# Antibody substitutions against the cytochrome c oxidase copper chaperone

The target is a eukaryotic cytochrome c oxidase copper chaperone: MAGKEPTSTKANGTEGPVLGKSGKRICCSCPTTKKARDLCVVNKGEDHCKDVIEAHKACLRSEGFTVK

The starting Fv, numbered sequentially along each chain: VH: QVQLVQSGAEVKKPGSSVKVSCKASGGGRTFVLKAYSWVRQAPGQGLEWMGGILPILDLDNYAQKFQGRVTITADESTSTAYMELSSLRSEDTAVYYCARLNDTATMDVWGQGTTVTVSS VL: DIQMTQSPSSVSTSVGDRVTITCRASQDIDINLAWYQQKPGKAPKLLIYDADTLQSGVPSRFSGSGSGTDFTLTISTLQPEDFATYYCQQNLGLPYTFGGGTKVDIK

Backbone model:
């Protein structure tokens, strides 16, 4: 698991935004793709949900978040 | 109903490391979808956020104070989060809590706490 | 980091009293504030999130208010089980930070 820079670092420019363009934190952003991902994972397990997981990550990137 | 059960108390020497576990039970496949935080409380003191993890996104974050000394991981197969704190000092003596975050980014489920005592 | 300043640090009070606890953020956090209750030897318990929304199962005598930098937790009619330490916490930005706590003790 590649590490993420702590958001509390004093170093400028290494952290992504705290809030996305919609004004929400990463945990809570992109509700439509998040709901689709969550339903898939609950019903089928993570290994069978790569497409919906990637769709949600793409939405998070469009919000300005740094997501692998 | 999800419960977080933490590993037992630890007594450590300065300079060593401790790894505390936090097993989520009762949530089914939702473990990977939720964020988990680690919060500590020194004797007679307030609450201090150390860091957290969101397994589905492979995302971990740390408070600057703990940068370089704390590592937070998750094992999806056992629904268990871990916090490892290295280079322990006496001021690291505290109760360490894990907590699950809800969709409003607040800590709605807490483990029972793990007492870590660092003594020379 | 966003500093959270809580006052008072303690209050001595009686069952039935109205208790007001305040929390001030060092910068505008909108409504990104939670309140927790902690009893000795126990983990904290979420009471209020988004500044004014009660967590499920929390009695209606607890209420929260405020936005921006100034926030208040109110216990309208204190019950014996409400003697505890209360913490505010901002969840706008990382690191999440807590107020210093307010201990509510029996007079």
């Amino acid at each position: 698991m590649a590490g993420k820079e702590p958001t509390s670092t004093k170093a400028n420019g290494t952290e992504g935004p705290v809030l996305g363009k919609s004004g929400k934190r990463i945990c809570c952003s992109c509700p439509t793709t998040k709901k689709a991902r969550d339903l898939c994972v609950v019903n089928k397990g993570e290994d069978h949900c790569k497409d919906v997981i990637e769709a949600h990550k793409a939405c998070l990137r469009s919000e300005g978040f740094t997501v692998k | 109903q999800v419960q977080l059960v933490q590993s037992g108390a630890e007594v450590k020497k300065p300079g060593s490391s401790v790894k505390v576990s936090c097993k989520a039970s009762g949530g089914g496949r939702t473990f990977v979808l939720k964020a988990y935080s680690w919060v500590r409380q020194a004797p007679g003191q307030g609450l201090e956020w150390m860091g957290g993890i969101l397994p589905i996104l492979d995302l971990d974050n740390y408070a600057q104070k703990f940068q370089g000394r704390v590592t937070i991981t998750a094992d999806e197969s056992t629904s268990t989060a871990y916090m490892e704190l290295s280079s322990l000092r006496s001021e690291d003596t505290a109760v360490y809590y894990c907590a699950r975050l809800n969709d409003t980014a607040t800590m709605d489920v807490w483990g029972q706490g793990t007492t870590v005592t660092v003594s020379s | 980091d966003i500093q959270m300043t809580q006052s008072p640090s303690s209050v001595s009070t009686s069952v039935g009293d109205r208790v007001t606890i305040t929390c001030r953020a060092s910068q505008d956090i909108d409504i990104n504030l939670a309140w927790y209750q902690q009893k000795p030897g126990k983990a904290p318990k979420l009471l209020i999130y988004d500044a004014d929304t009660l967590q499920s199962g929390v009695p209606s005598r607890f209420s929260g208010s405020g936005s921006g930098t100034d926030f208040t937790l109110t216990i309208s009619t204190l019950q014996p089980e409400d003697f505890a330490t209360y913490y505010c916490q901002q969840n706008l930005g990382l690191p999440y930070t807590f107020g210093g706590g307010t201990k509510v003790d029996i007079k």

All structures and effects on binding here are computed predictions, not measurements.

## CDR-H1, CDR-H2 and the target's helices

The starting design serves as the template, against which variants are judged until one replaces it. The first variant changes heavy Arg29 to Ile and light Leu92 to Gln. Arg29, in CDR-H1, lies against target Val41, Val42, Lys44 and Gly45 and hydrogen bonds to the backbone of Val42 and Asn43, while Leu92, in CDR-L3, touches target Leu19. The predicted effect is strongly negative. No reliable binding mode emerges. Ile cannot make arginine's side-chain hydrogen bonds and Gln is a polar partner for a leucine, so either could be responsible.

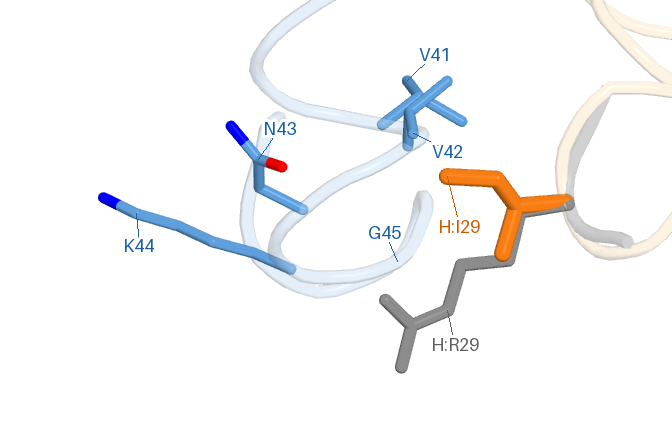
Heavy Arg29 to Ile, overlaid on the template's pose by target Val41 to Gly45, with the old side chain gray, the new one orange and target residues blue. The close-ups each come from a single predicted structure, whose polar contacts are dashed; some don't hold up in repeat predictions, and the text doesn't count them.

Next come heavy Ile56 to Met and light Leu92 to Ile. Ile56, in CDR-H2, rests against target Arg37, Glu46 and Ile53, and Leu92 against Leu19. The pair is predicted to be harmless but brings no gain, so the template stays. Both new residues keep the old partners, suggesting that these sites accept similar hydrophobic side chains. Heavy Lys34 also comes near the like charge of target Lys34.

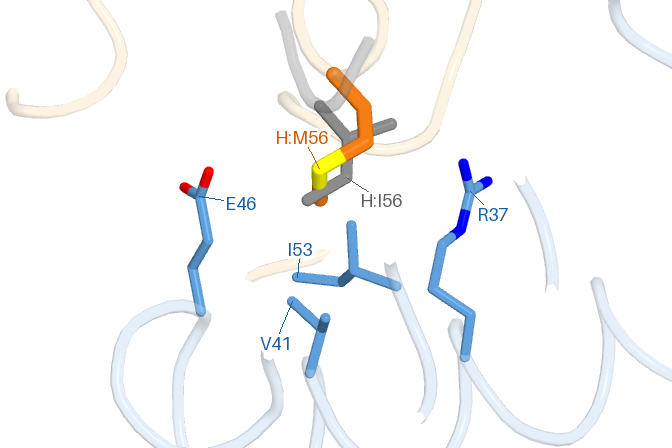
Heavy Ile56 to Met, with target Arg37, Val41, Glu46 and Ile53.

Heavy Asp60 to Lys alters a CDR-H2 residue with no lasting target contact. This variant underperforms badly in silico. The complex becomes uncertain, which the contacts do not explain; reversing the charge might disturb the loop or repel a lysine-rich target.

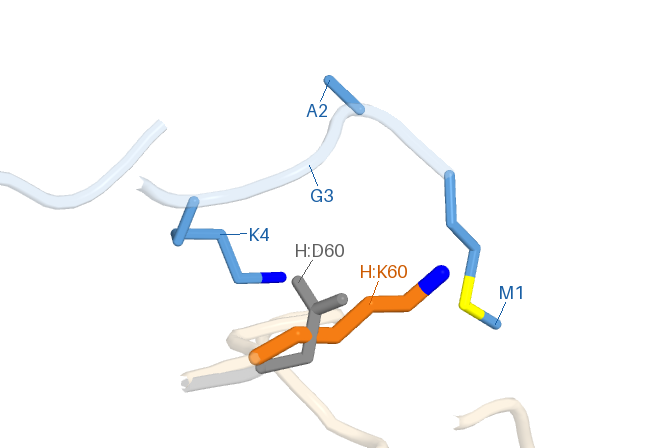
Heavy Asp60 to Lys, overlaid on the template's pose, with target Met1 to Lys4.

Another variant combines heavy Leu33 to Tyr with heavy Thr104 to Val. Leu33, in CDR-H1, meets target Asp38 and Val41 on a helix, and Thr104, in CDR-H3, grazes Arg25 and Cys28. Together they are predicted to be very harmful. The antibody has no dependable placement. Tyr may be too bulky against the helix, though the loss of the threonine hydroxyl could also matter.

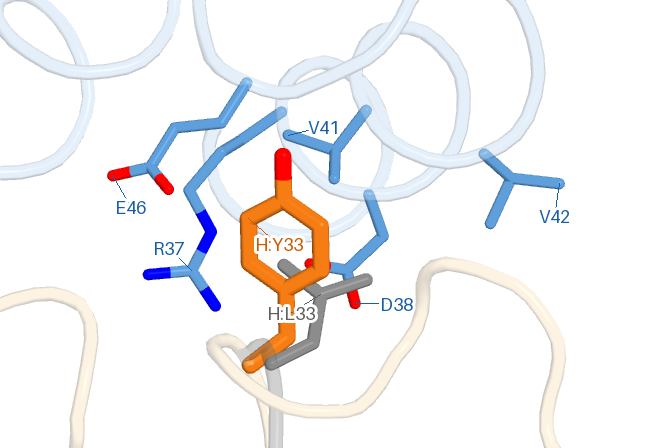
Heavy Leu33 to Tyr, overlaid on the template's pose, with target Arg37, Asp38, Val41, Val42 and Glu46.

Heavy Arg29 to Trp is paired with heavy Asp60 to Trp, replacing the arginine that bonds to target Val42 and Asn43 and an aspartate with no regular partner. The predicted effect is again sharply negative. No clear pose is found. A rigid indole probably cannot reproduce arginine's hydrogen bonds, but position 60 has already proved sensitive on its own.

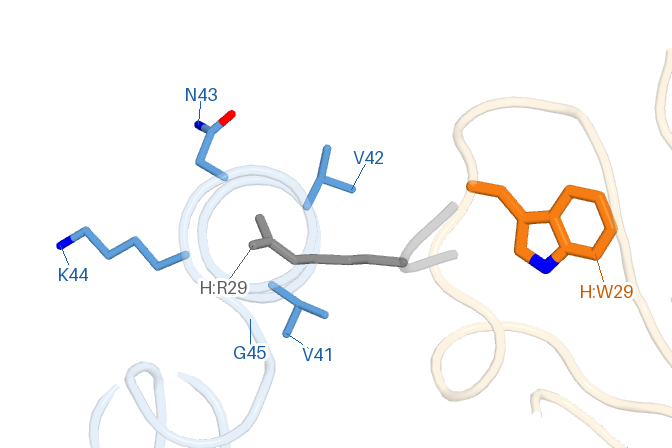
Heavy Arg29 to Trp, superposed on the template's pose, with target Val41 to Gly45.

Heavy Leu57 to Ile comes with light Pro95 to Thr. Leu57, in CDR-H2, nestles against target Ile26, Lys57 and Leu60, whereas Pro95, in CDR-L3, has no stable contact. In silico the variant is level with the template, which is kept. Ile57 retains the same neighbors, as suits a largely hydrophobic patch, and Thr95 stays off the target. The pose moves: heavy Asp58 forms a salt bridge with target Lys57, heavy Glu76 meets Glu46, and light Asn32 leans on Arg25, all without net benefit.

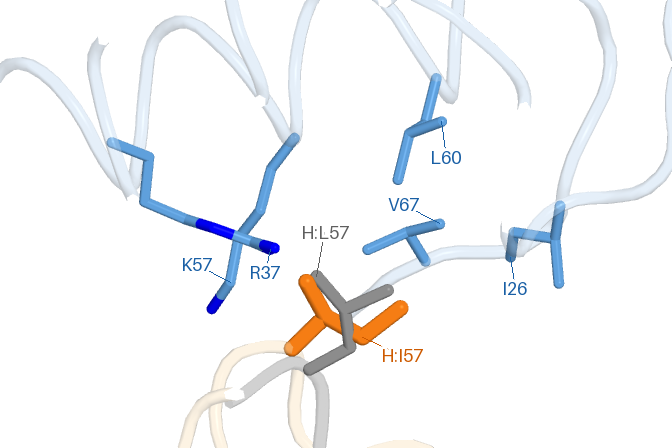
Heavy Leu57 to Ile, with target Ile26, Arg37, Lys57, Leu60 and Val67.

## Charged contacts and CDR-L3

Heavy Asp103 to Gln and light Pro95 to Ser change the CDR-H3 residue that forms a salt bridge with target Lys34, along with the non-contacting proline. This variant underperforms in silico. Gln103 still hydrogen bonds to Lys34, and Ser95 finds no steady partner. Heavy Asp58 gains a salt bridge to target Lys68, while heavy Leu59 loses Ile26. Giving up the charge pair at Lys34 is a plausible cause, although Ser95 may contribute.

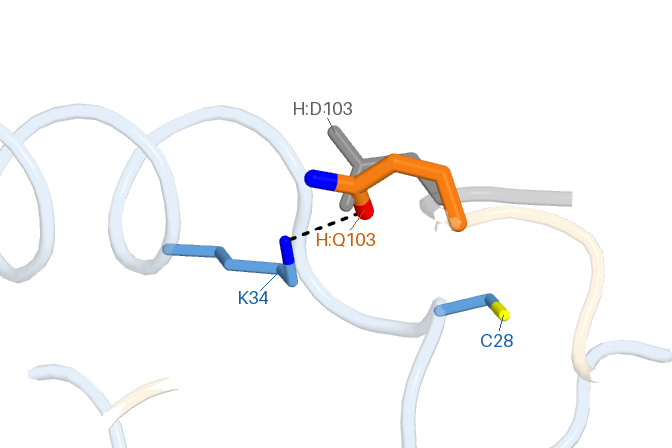
Heavy Asp103 to Gln, with target Cys28 and Lys34.

Heavy Arg29 to Gln, made alone, replaces the side chain that reaches across target Val41 to Gly45. It is predicted to be severely harmful. The binding mode becomes unresolved, and this time the loss belongs to position 29. Gln can donate hydrogen bonds but is shorter and neutral. Arginine's reach and charge probably suit the end of this helix, where backbone carbonyls are typically exposed.

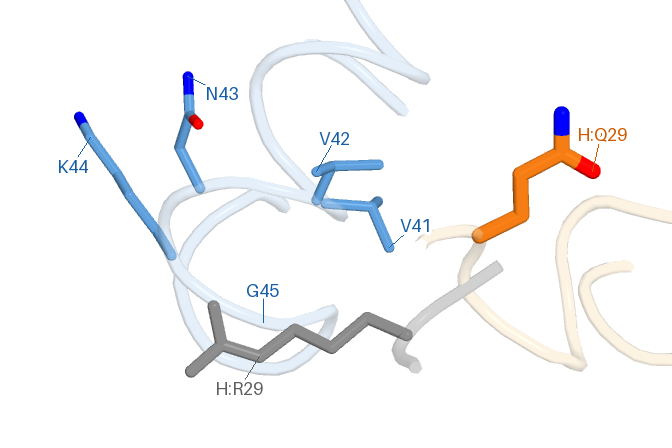
Heavy Arg29 to Gln, overlaid on the template's pose, with target Val41 to Gly45.

Light Gly93 to Lys adds a side chain where CDR-L3 only brushes target Val18. The predicted effect is neutral, and Gly stays. Lys93 makes the same faint contact, perhaps because its flexible chain can turn toward solvent.

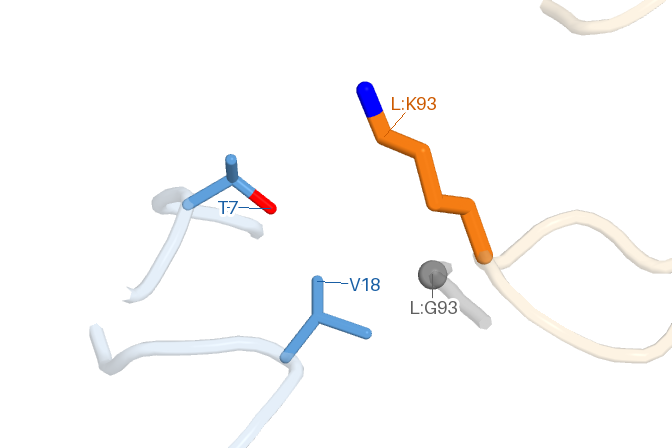
Light Gly93 to Lys, with target Thr7 and Val18.

Light Pro95 to Thr now appears by itself, at a position without a persistent target contact. It outperforms the template in silico and is carried forward. Thr95 still has no steady partner, but the pose adjusts and light Asn91 gains a hydrogen bond to target Arg25. The benefit looks indirect, possibly from a change in the shape of CDR-L3. It also suggests that heavy Leu57 to Ile offset this gain in the earlier pairing.

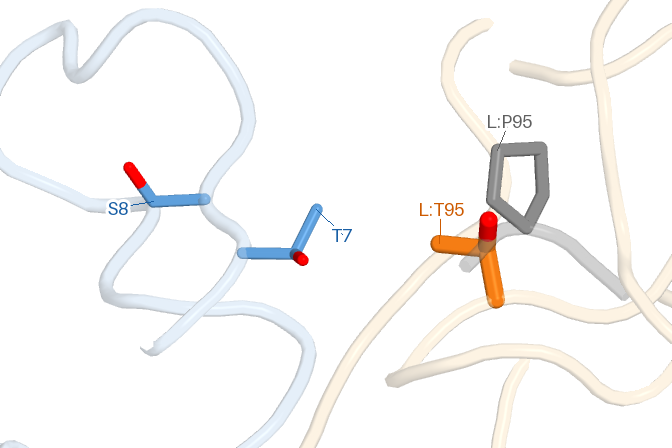
Light Pro95 to Thr, with target Thr7 and Ser8.

On this template, heavy Arg29 to Tyr joins heavy Val32 to Lys. Arg29 holds the target's helix end, and Val32, also in CDR-H1, lightly touches target Val41 and Glu46. The variant underperforms by a wide margin in silico. It yields no trustworthy pose. That fits the other replacements of Arg29, though the share due to Lys32 is unknown.

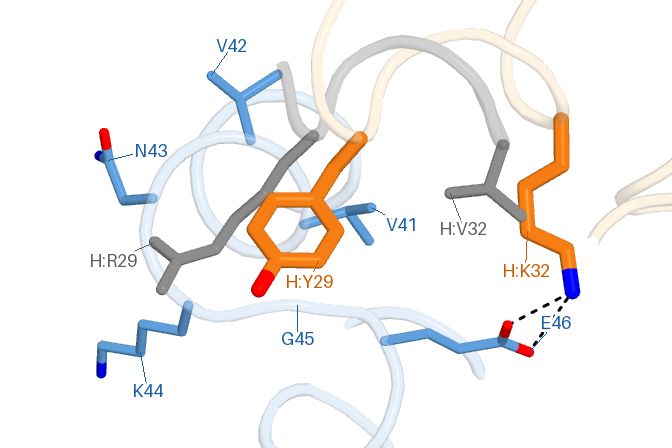
Heavy Arg29 to Tyr and heavy Val32 to Lys, with target Val41 to Glu46.

Heavy Asp103 to Gly removes the side chain paired with target Lys34. The predicted effect is large and negative. The antibody no longer settles convincingly on the target. The missing salt bridge is the likely reason, and glycine may also loosen CDR-H3.

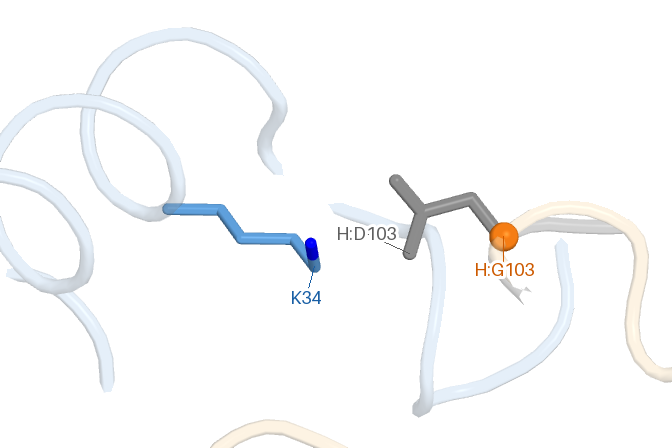
Heavy Asp103 to Gly, superposed on the template's pose, with target Lys34.

Heavy Leu59 to Pro and heavy Asp103 to Glu alter a CDR-H2 contact with target Ile26 and the same salt bridge. The combination is predicted to be very harmful. In a shifted pose, Pro59 loses Ile26, Glu103 leaves Lys34 and merely skims Cys27 and Cys28, and light Leu94 picks up target Thr14. Keeping the negative charge does not preserve the bridge here. Glu may be too long, or proline may distort CDR-H2 and displace the antibody.

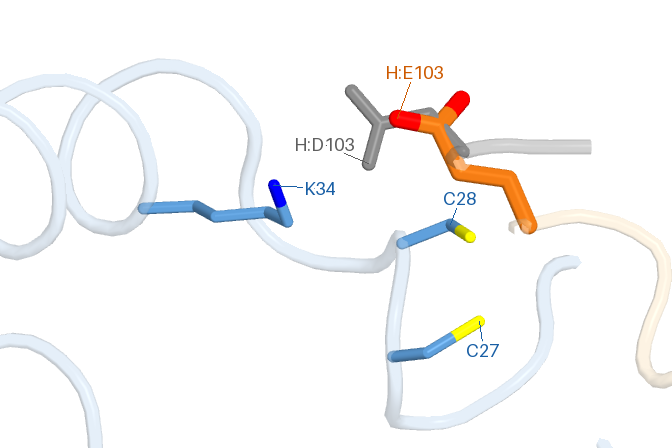
Heavy Asp103 to Glu, with target Cys27, Cys28 and Lys34.

## Around the target's Arg25 loop

Heavy Val32 to Pro is combined with heavy Thr104 to Gly. Val32 has marginal contact with target Val41 and Glu46, and Thr104 with Arg25. The predicted effect is positive, and both substitutions enter the template. Pro32 only grazes Glu46, while the Gly104 backbone hydrogen bonds to Arg25. The pose shifts, and contacts are lost between heavy Leu59 and target Ile26, heavy Ala105 and Arg25, and light Leu92 and Leu19. Glycine may let CDR-H3 approach Arg25 and proline may stiffen CDR-H1, but their contributions cannot be separated.

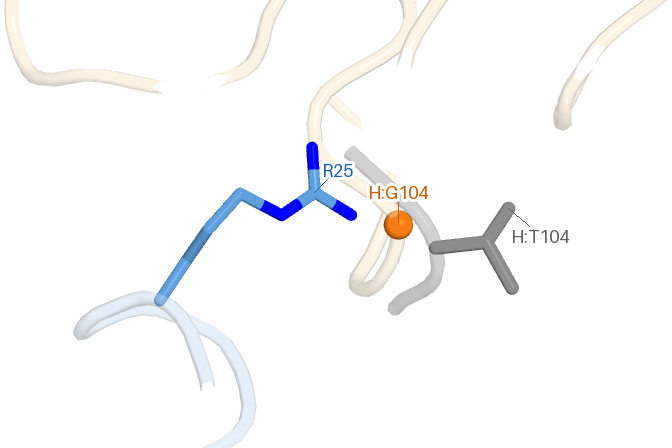
Heavy Thr104 to Gly, with target Arg25.

Light Gly93 to Phe revisits the glancing contact with target Val18. In silico it underperforms heavily. No credible complex results. Since Lys was tolerated, albeit on an earlier template, the problem is probably the rigid, bulky ring rather than a side chain as such.

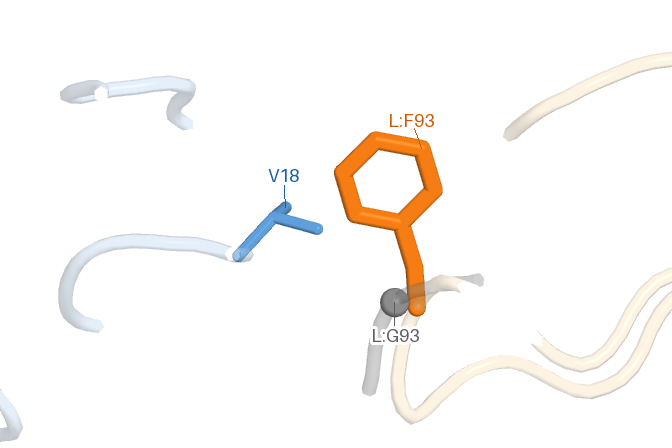
Light Gly93 to Phe, overlaid on the template's pose, with target Val18.

Light Asn32 to Phe changes a CDR-L1 residue that hydrogen bonded to target Arg25 at the start but now only just reaches it. The substitution is predicted to be helpful, and the variant becomes the template. With a shift in pose, Phe32 lies against Arg25. An aromatic face suits arginine, offering surface for its aliphatic stem and possibly a cation–π interaction.

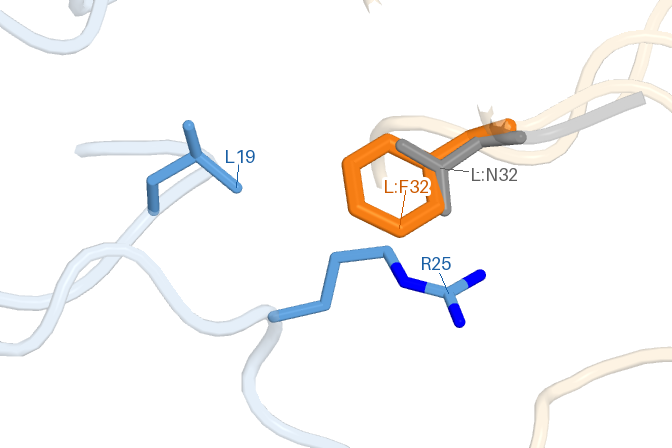
Light Asn32 to Phe, with target Leu19 and Arg25.

Light Asn91 to Ile replaces a CDR-L3 residue whose backbone hydrogen bonds to target Arg25. It is predicted to be harmless, with no advantage, so Asn remains. Ile91 keeps that bond, which likely explains why the side chain matters little.

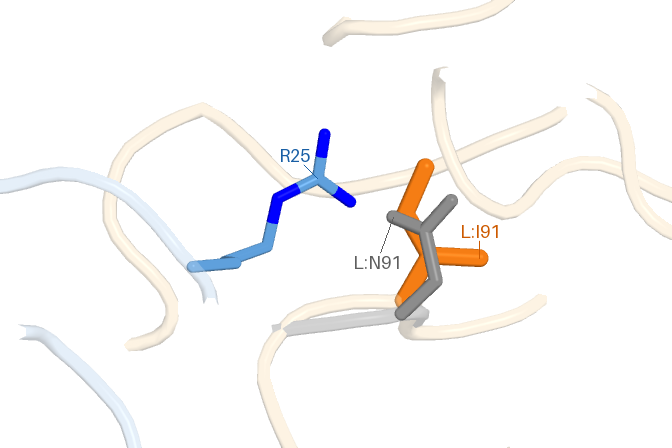
Light Asn91 to Ile, with target Arg25.

## The assembled interface

The best design carries heavy Val32 to Pro, heavy Thr104 to Gly, light Asn32 to Phe and light Pro95 to Thr. It far outperforms the starting design in silico, with a confidently modelled interface.

Its sequence is: VH: QVQLVQSGAEVKKPGSSVKVSCKASGGGRTFPLKAYSWVRQAPGQGLEWMGGILPILDLDNYAQKFQGRVTITADESTSTAYMELSSLRSEDTAVYYCARLNDGATMDVWGQGTTVTVSS VL: DIQMTQSPSSVSTSVGDRVTITCRASQDIDIFLAWYQQKPGKAPKLLIYDADTLQSGVPSRFSGSGSGTDFTLTISTLQPEDFATYYCQQNLGLTYTFGGGTKVDIK

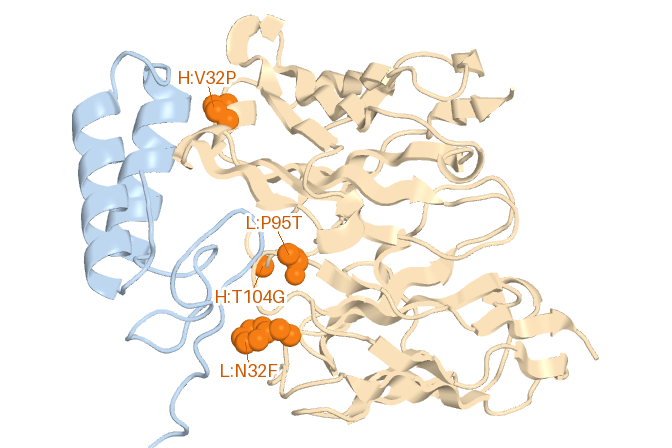
The final complex, with the target pale blue, the binder pale orange and the side chains that differ from the start as orange spheres.

## What the target wants from a binder

The predictions favor two charged anchors: Arg at heavy 29 against the target backbone at Val42 and Asn43, and Asp at heavy 103 opposite target Lys34. Every variant replacing either underperforms in silico, including single substitutions at each.

They also favor aliphatic side chains along the target's helices: heavy Leu33 at Asp38 and Val41, heavy Ile56 at Arg37 and Ile53, and heavy Leu57 at Lys57 and Leu60. Met appears acceptable at 56, while Leu seems the safer choice at 57. Heavy Asp58 adds contact with target Lys68, and light Leu92 covers Val18 and Leu19.

The modelled gains cluster around target Arg25, which takes an aromatic ring at light 32 and backbone hydrogen bonds from heavy Gly104 and light 91. Thr at light 95 seems to help indirectly, and Gly104 is supported only together with heavy Pro32.

Beyond changes to the anchors, the predictions argue against Lys at heavy 60 and Phe at light 93, although the original residues hardly contact the target. Tyr at heavy 33 and Pro at heavy 59 are suspect, but each is seen only alongside another substitution.